# Reshaping a nanobody against an N-acetyltransferase 9-like protein

Our target is an N-acetyltransferase 9-like protein from a bilaterian animal, possibly just one domain of it. The site spans helices, strands and loops, and mixes aromatic side chains with acidic ones. Our binder is a nanobody of 123 residues.

Target sequence: MKTNSSIKIVGEKIVLIPYKKLHVEKYHSWMQSPELLELTASEPLTLEQEYQMQQSWYEDDDKCTFIVLDKQMLKESKNEVDSMIGDVNLYLNDPDNNNCAEIEVMIADPLHRSKGKGKEALLFMLRYGSEALSINKFVAKIKMKNERSLKLFNSIGFVEIGKSEVFQEIEMGCQTNAVWIEELLQKTQMYQIEDYS

Starting nanobody: QVQLQESGGGLVQAGDSLRLSCAASGRSVSDDLLGWFRQAPGKEREFVAASLTLTYYADSVKGRFTISRNNAKNTVYLQMNSLKPEDTAVYYCVAVEVERLPGGTLRPRGEYWGQGTQVTVSS

Every structure and binding effect here is predicted by computer, and none is measured at the bench. Residues are numbered sequentially along each chain, without an antibody numbering scheme.

At the start, the nanobody's CDR2 gathers around target E43, its long CDR3 reaches from target W57 across to F167, and its framework meets target E165 and V166. We compare each variant with the reference, the best design up to that point. Mutations are always in the nanobody.

## L101R and P108S

This pair of CDR3 mutations ranks higher than the starting design. L101 rests against target W57. Arginine keeps that contact, reaches Y91 and forms salt bridges with the target's E102 and E104. Serine at 108, like proline, touches target F167 and hydrogen bonds to K141 through its backbone.

Some nearby contacts with target A41, S42 and E43 disappear. The new charge pairing is a plausible source of the gain, although we cannot separate the mutations. Both carry forward.

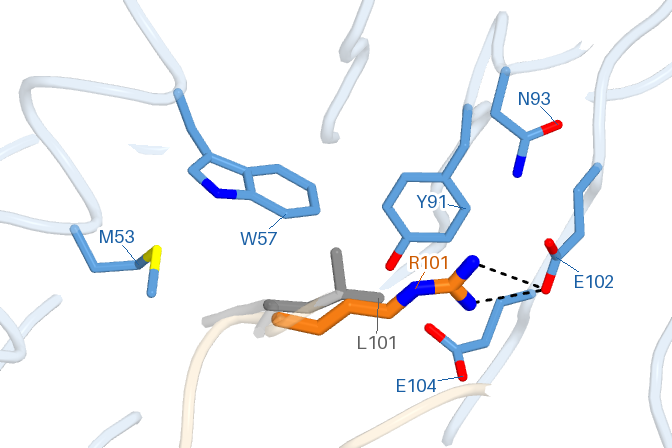
L101R, with the old side chain gray, the new one orange and target residues, including W57, Y91, E102 and E104, blue. Each close-up shows one of several predicted models, with close polar atoms joined by dashes; the discussion ignores those that don't recur across predictions.

## R100K

With R100K, the ranking stays about level. The arginine forms a salt bridge with target E43, whereas lysine only grazes E43, M53 and W57. That bridge apparently adds little, and the reference keeps R100.

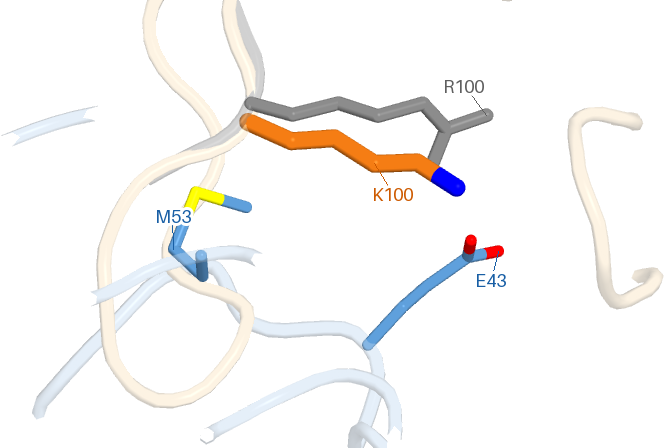
R100K beside target E43 and M53.

## G104Y

G104Y ranks lower. The glycine makes a backbone-to-backbone hydrogen bond with target E43. Tyrosine gives this up to lie against target M31, L37 and L45, while the nanobody's P102 loses touch with M53. The ring probably displaces a loop that needs to sit close.

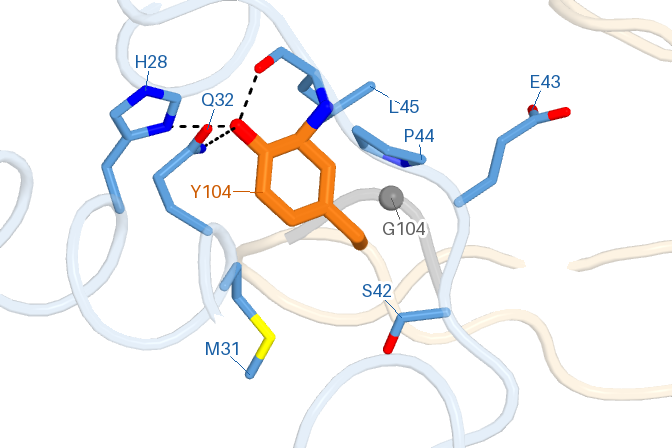
G104Y among target M31, S42, E43 and L45.

## P102K

Putting lysine in place of P102 ranks higher. Proline sits against target Y27, M53 and W57. Lysine lets go of M53 but keeps both rings, adds Y19 and T65, and makes a salt bridge with D87 and a hydrogen bond with N89. Nearby, the nanobody's E99 gains a hydrogen bond to target N93.

Lysine seems well matched to this pocket: its carbon chain can run along the aromatic walls while its charged tip meets an acid. It joins the reference.

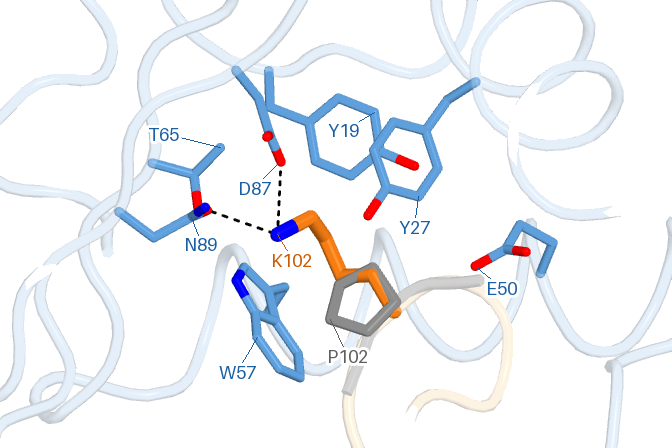
P102K with target Y19, Y27, W57, T65, D87 and N89.

## E99N

E99N ranks below the reference. The glutamate hydrogen bonds to target N93 but lies near the target's E102, a like charge. Asparagine removes that repulsion and finds no lasting partner. The nanobody's E111 also loses its bonds to the backbone of target E165 and V166, so the cost may arise partly elsewhere in the loop.

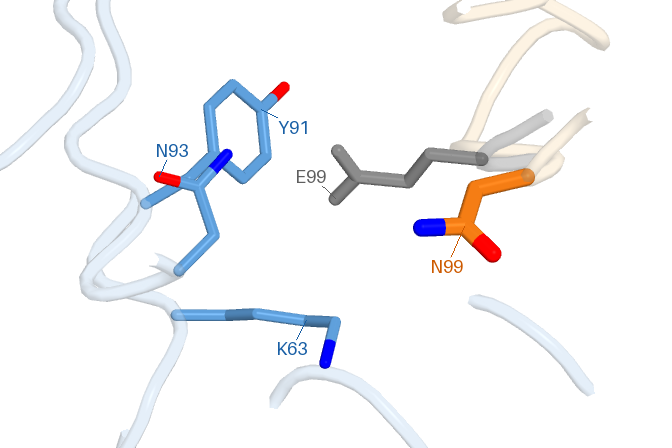
E99N near target K63, Y91 and N93.

## K102P and S108N

Together, K102P and S108N rank lower. Proline still touches the aromatic pocket and bonds to target Y27 through its backbone, but the links to D87 and N89 are gone. Asparagine at 108 keeps serine's contacts and adds a hydrogen bond to target S164. Given the earlier gain from P102K, losing the lysine is the likelier cause, though asparagine is never tested alone.

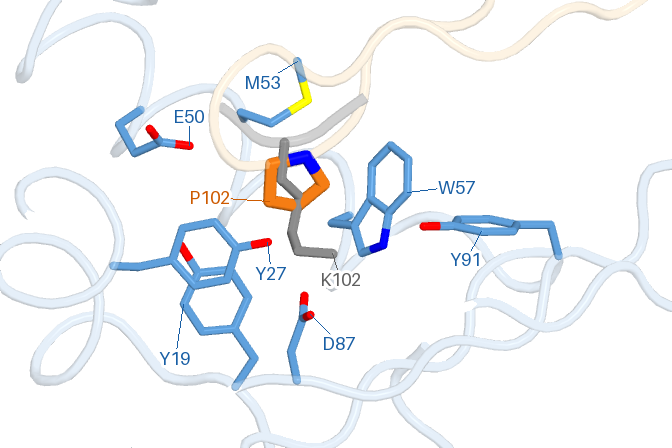
K102P with target Y19, Y27, M53, W57 and D87.

## G104R

Arginine at 104 ranks lower. In this reference the glycine only brushes target S42, E43 and L45. Arginine reaches M31 and L45 and forms a salt bridge with E50, but over in CDR2, L52 and T53 lose their hold on target E43. As with tyrosine, a large side chain here seems to disturb more than it adds.

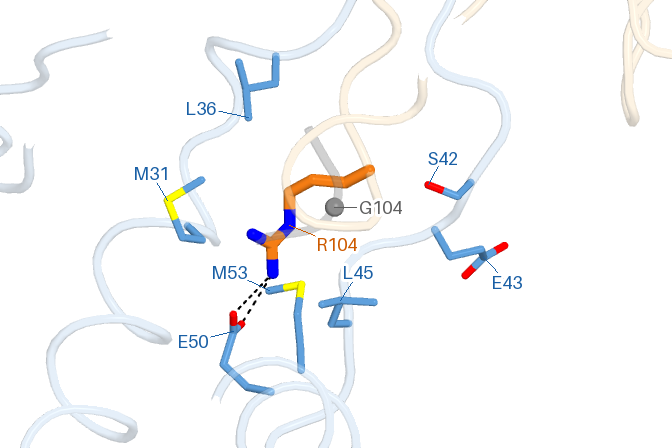
G104R among target M31, E43, L45 and E50.

## E111Q

The variant carrying E111Q ranks lower. Near the end of CDR3, the glutamate nestles against target S164 and V166, hydrogen bonding to S164 and to the backbone of E165 and V166. Glutamine is almost the same size, yet keeps only faint contact. This suggests that the target loop prefers a carboxylate, which accepts hydrogen bonds at both oxygens.

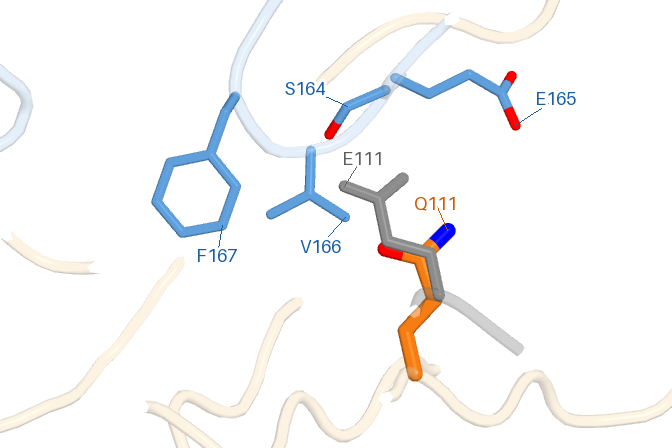
E111Q beside target S164, E165, V166 and F167.

## K102W

K102W also ranks lower. Tryptophan keeps lysine's neighbors, spreads to target M53, Q54 and K63, and hydrogen bonds to T65 and N89. But it cannot form the salt bridge with D87, and the nanobody's R101 loses contact with target W57. Charge pairing appears to matter more in this pocket than bulk.

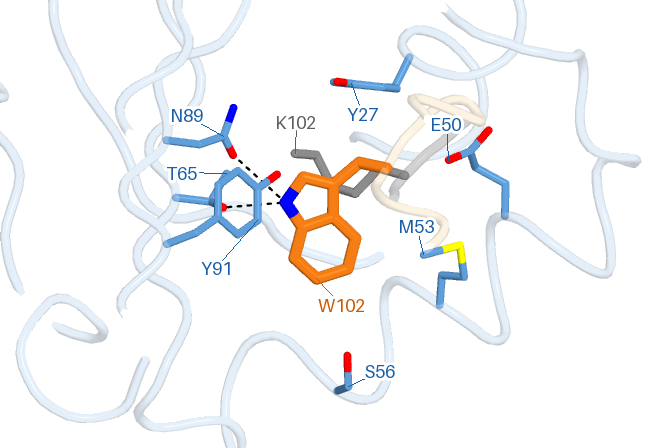
K102W with target Y27, M53, T65 and N89.

## Y56W

In CDR2, Y56W leaves the ranking essentially unchanged. Tyrosine both leans on target E43 and hydrogen bonds to it, while tryptophan only leans. The bond looks dispensable, as does the one from the nanobody's E99 to target N93, which also goes. Y56 stays.

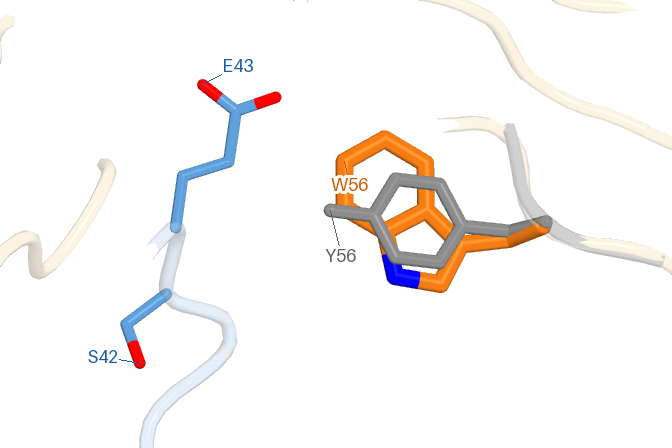
Y56W near target S42 and E43, with the old binder laid onto the new pose.

## R109F and E111G

This combination ranks far lower. Neither residue at 109 holds a lasting contact with the target. Glycine at 111 abandons all the glutamate's contacts with target S164, E165 and V166, and the framework's R45 loses its salt bridge to target E165. The grip on this target loop probably unravels, although R109F may contribute by altering the shape of CDR3.

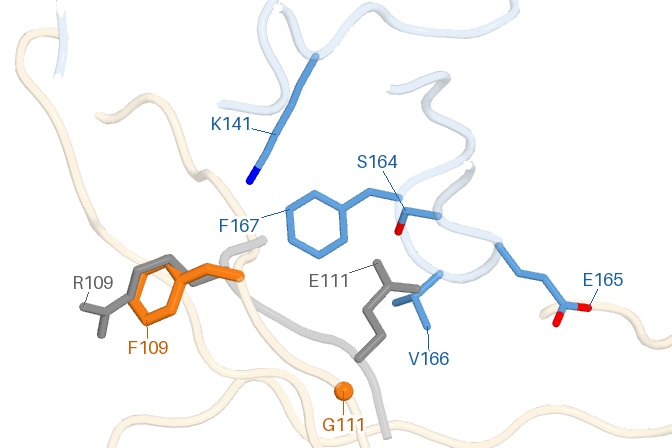
R109F and E111G with target K141, S164, E165, V166 and F167.

## E111L

Leucine at 111 ranks lower too. It touches target V166 but offers none of glutamate's hydrogen bonds, and the nanobody's V94 and V96 come away from V166. With glutamine, glycine and leucine all in lower-ranking variants, we can infer that the carboxylate helps seat this edge of the interface.

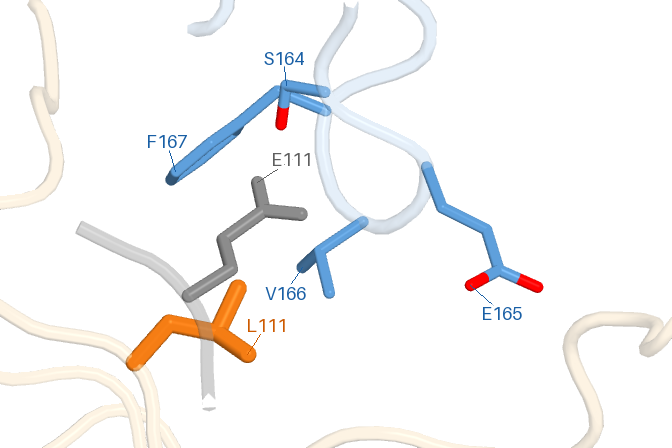
E111L beside target S164, E165 and V166.

## L54G

L54G ranks about even with the reference. The CDR2 leucine lies against target E43, and glycine scarcely reaches it. With other CDR2 residues around that glutamate, this side chain seems to contribute little. The reference is unchanged.

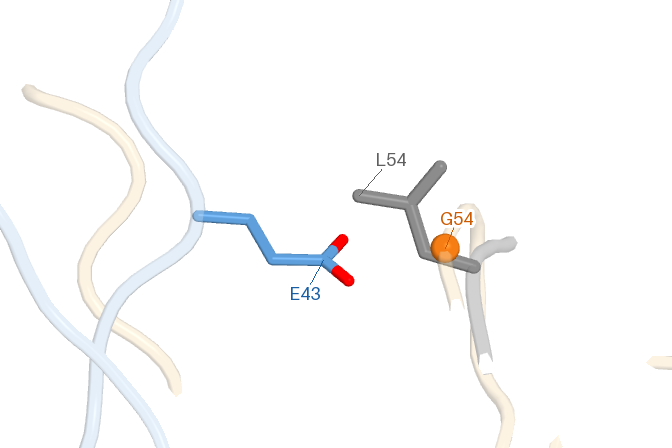
L54G next to target E43.

## R100N and G103A

The pair R100N and G103A ranks lower. By now R100 only skims target E43 and W57, and asparagine skims W57 alone. Alanine at 103 preserves glycine's backbone hydrogen bond to target E50 and adds contact with M31. These contacts do not explain the drop. Lost flexibility at 103 or lost charge at 100 could be responsible.

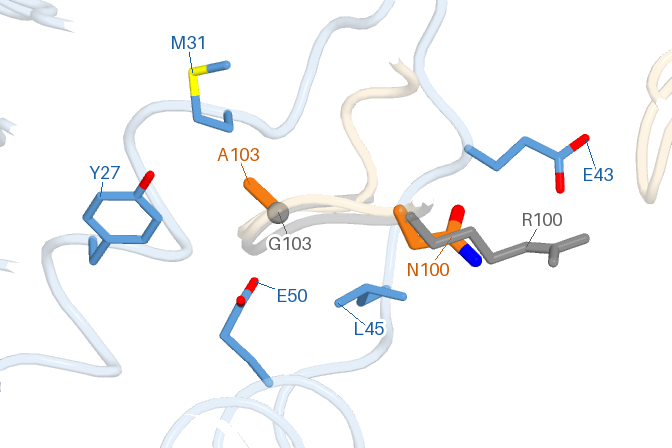
R100N and G103A with target Y27, M31, E43 and E50.

## V96T

We see no real change in rank with V96T. Valine, at the base of CDR3, sits against target V166 and F167. Threonine, similar in shape but more polar, makes only light contact. The nanobody's L33 now meets F167, which may compensate. We keep valine.

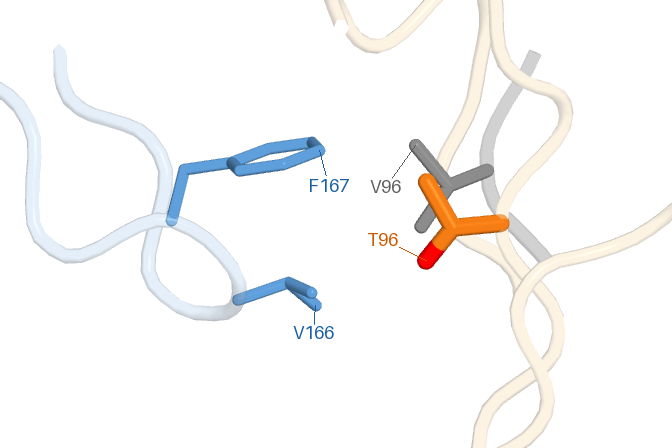
V96T beside target V166 and F167.

## T105I

T105I ranks higher. Threonine hardly reaches target M31, whereas isoleucine settles against it. The nanobody's K102 also gains a backbone hydrogen bond to target Y27, and its R107 comes to rest on target K141. A nonpolar side chain suits methionine and may steady the whole loop tip. This variant becomes the reference.

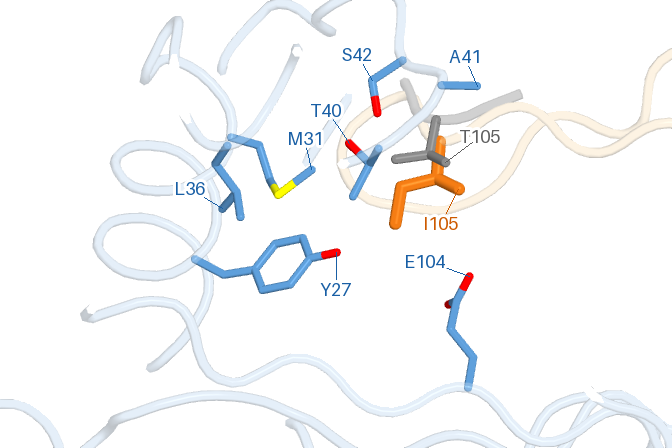
T105I among target Y27, M31, L36, T40 and A41.

## R101Y and R107E

Combining R101Y with R107E gives about the same rank. Both arginines form salt bridges with the target's E102 and E104, and R107 also reaches E169. Tyrosine at 101 retains target W57 and Y91 and adds K63 and a hydrogen bond to N93. Glutamate at 107 bonds to N93 and pairs with target K141, although it lies near the like-charged E102.

The nanobody's F47 and A50 also pick up target L39. New contacts seem to offset the lost bridges, so the arginines are not the only workable arrangement. They remain in the reference.

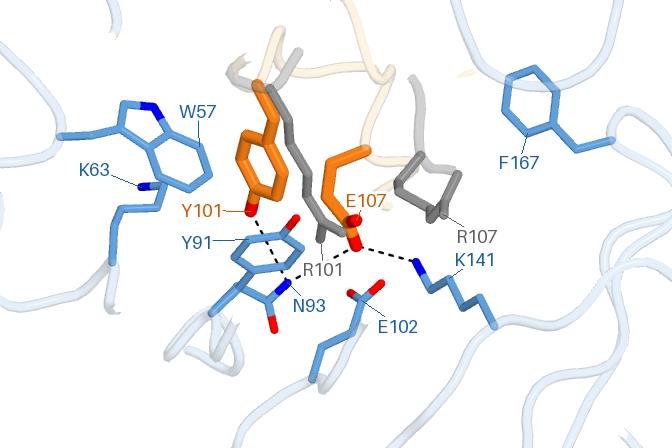
R101Y and R107E with target W57, Y91, N93, E102 and K141.

## G103Y

G103Y ranks far lower. Glycine's backbone bonds to target E50. Tyrosine loses that bond, pushes in among target Y27, W30, M31 and M106, and hydrogen bonds to D87. Meanwhile the nanobody's K102 loses its bond to Y27, I105 leaves M31, and R107 loses its bridge to target E102. The ring appears to win its contacts at its neighbors' expense.

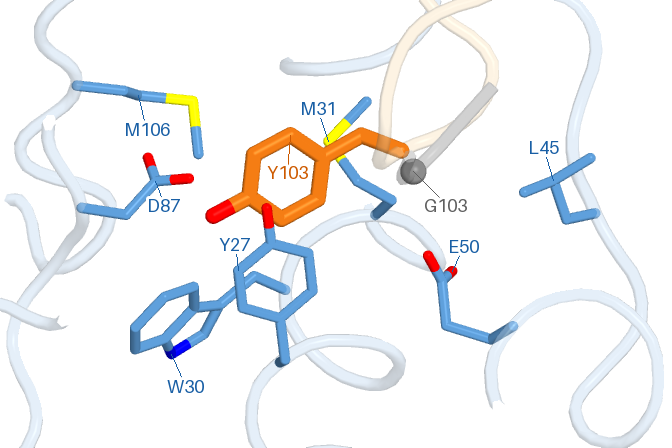
G103Y among target Y27, W30, M31, E50, D87 and M106.

## The resulting design

The best design overall carries L101R, P102K, T105I and P108S, all in CDR3. It ranks far higher than the start, and its interface is predicted with confidence.

Final nanobody: QVQLQESGGGLVQAGDSLRLSCAASGRSVSDDLLGWFRQAPGKEREFVAASLTLTYYADSVKGRFTISRNNAKNTVYLQMNSLKPEDTAVYYCVAVEVERRKGGILRSRGEYWGQGTQVTVSS

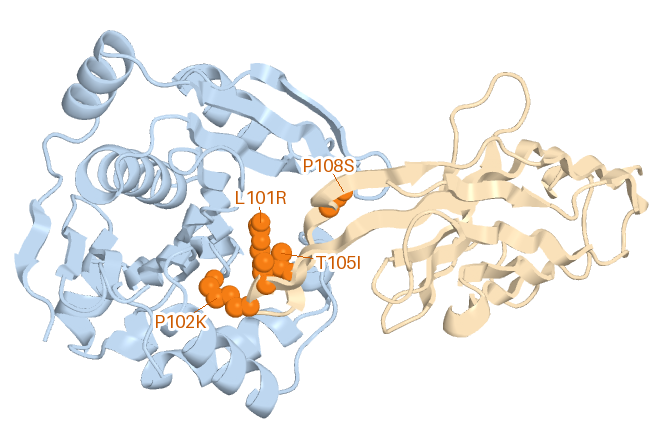
The whole final complex, with the target pale blue, the binder pale orange and side chains that differ from the start as orange spheres.

## What this target wants

The predictions favor a CDR3 that combines close packing with well-placed charges. Nanobody position 102 does best with lysine, which passes aromatic residues to reach target D87. Position 105 favors a nonpolar side chain against target M31. Position 111 favors glutamate against the target loop from S164 to V166, where framework R45 and W113 also make contact.

Arginines at 101 and 107 suit the target's E102 and E104, though tyrosine and glutamate together do about as well. Glutamate is preferred over asparagine at 99. CDR2 holds target E43 while tolerating the changes tried at 54 and 56.

Above all, the predictions argue against bulky side chains in place of the glycines at 103 and 104, and against giving up the charges at 102 and 111. On this target, a new contact seems to help most when the surrounding ones survive.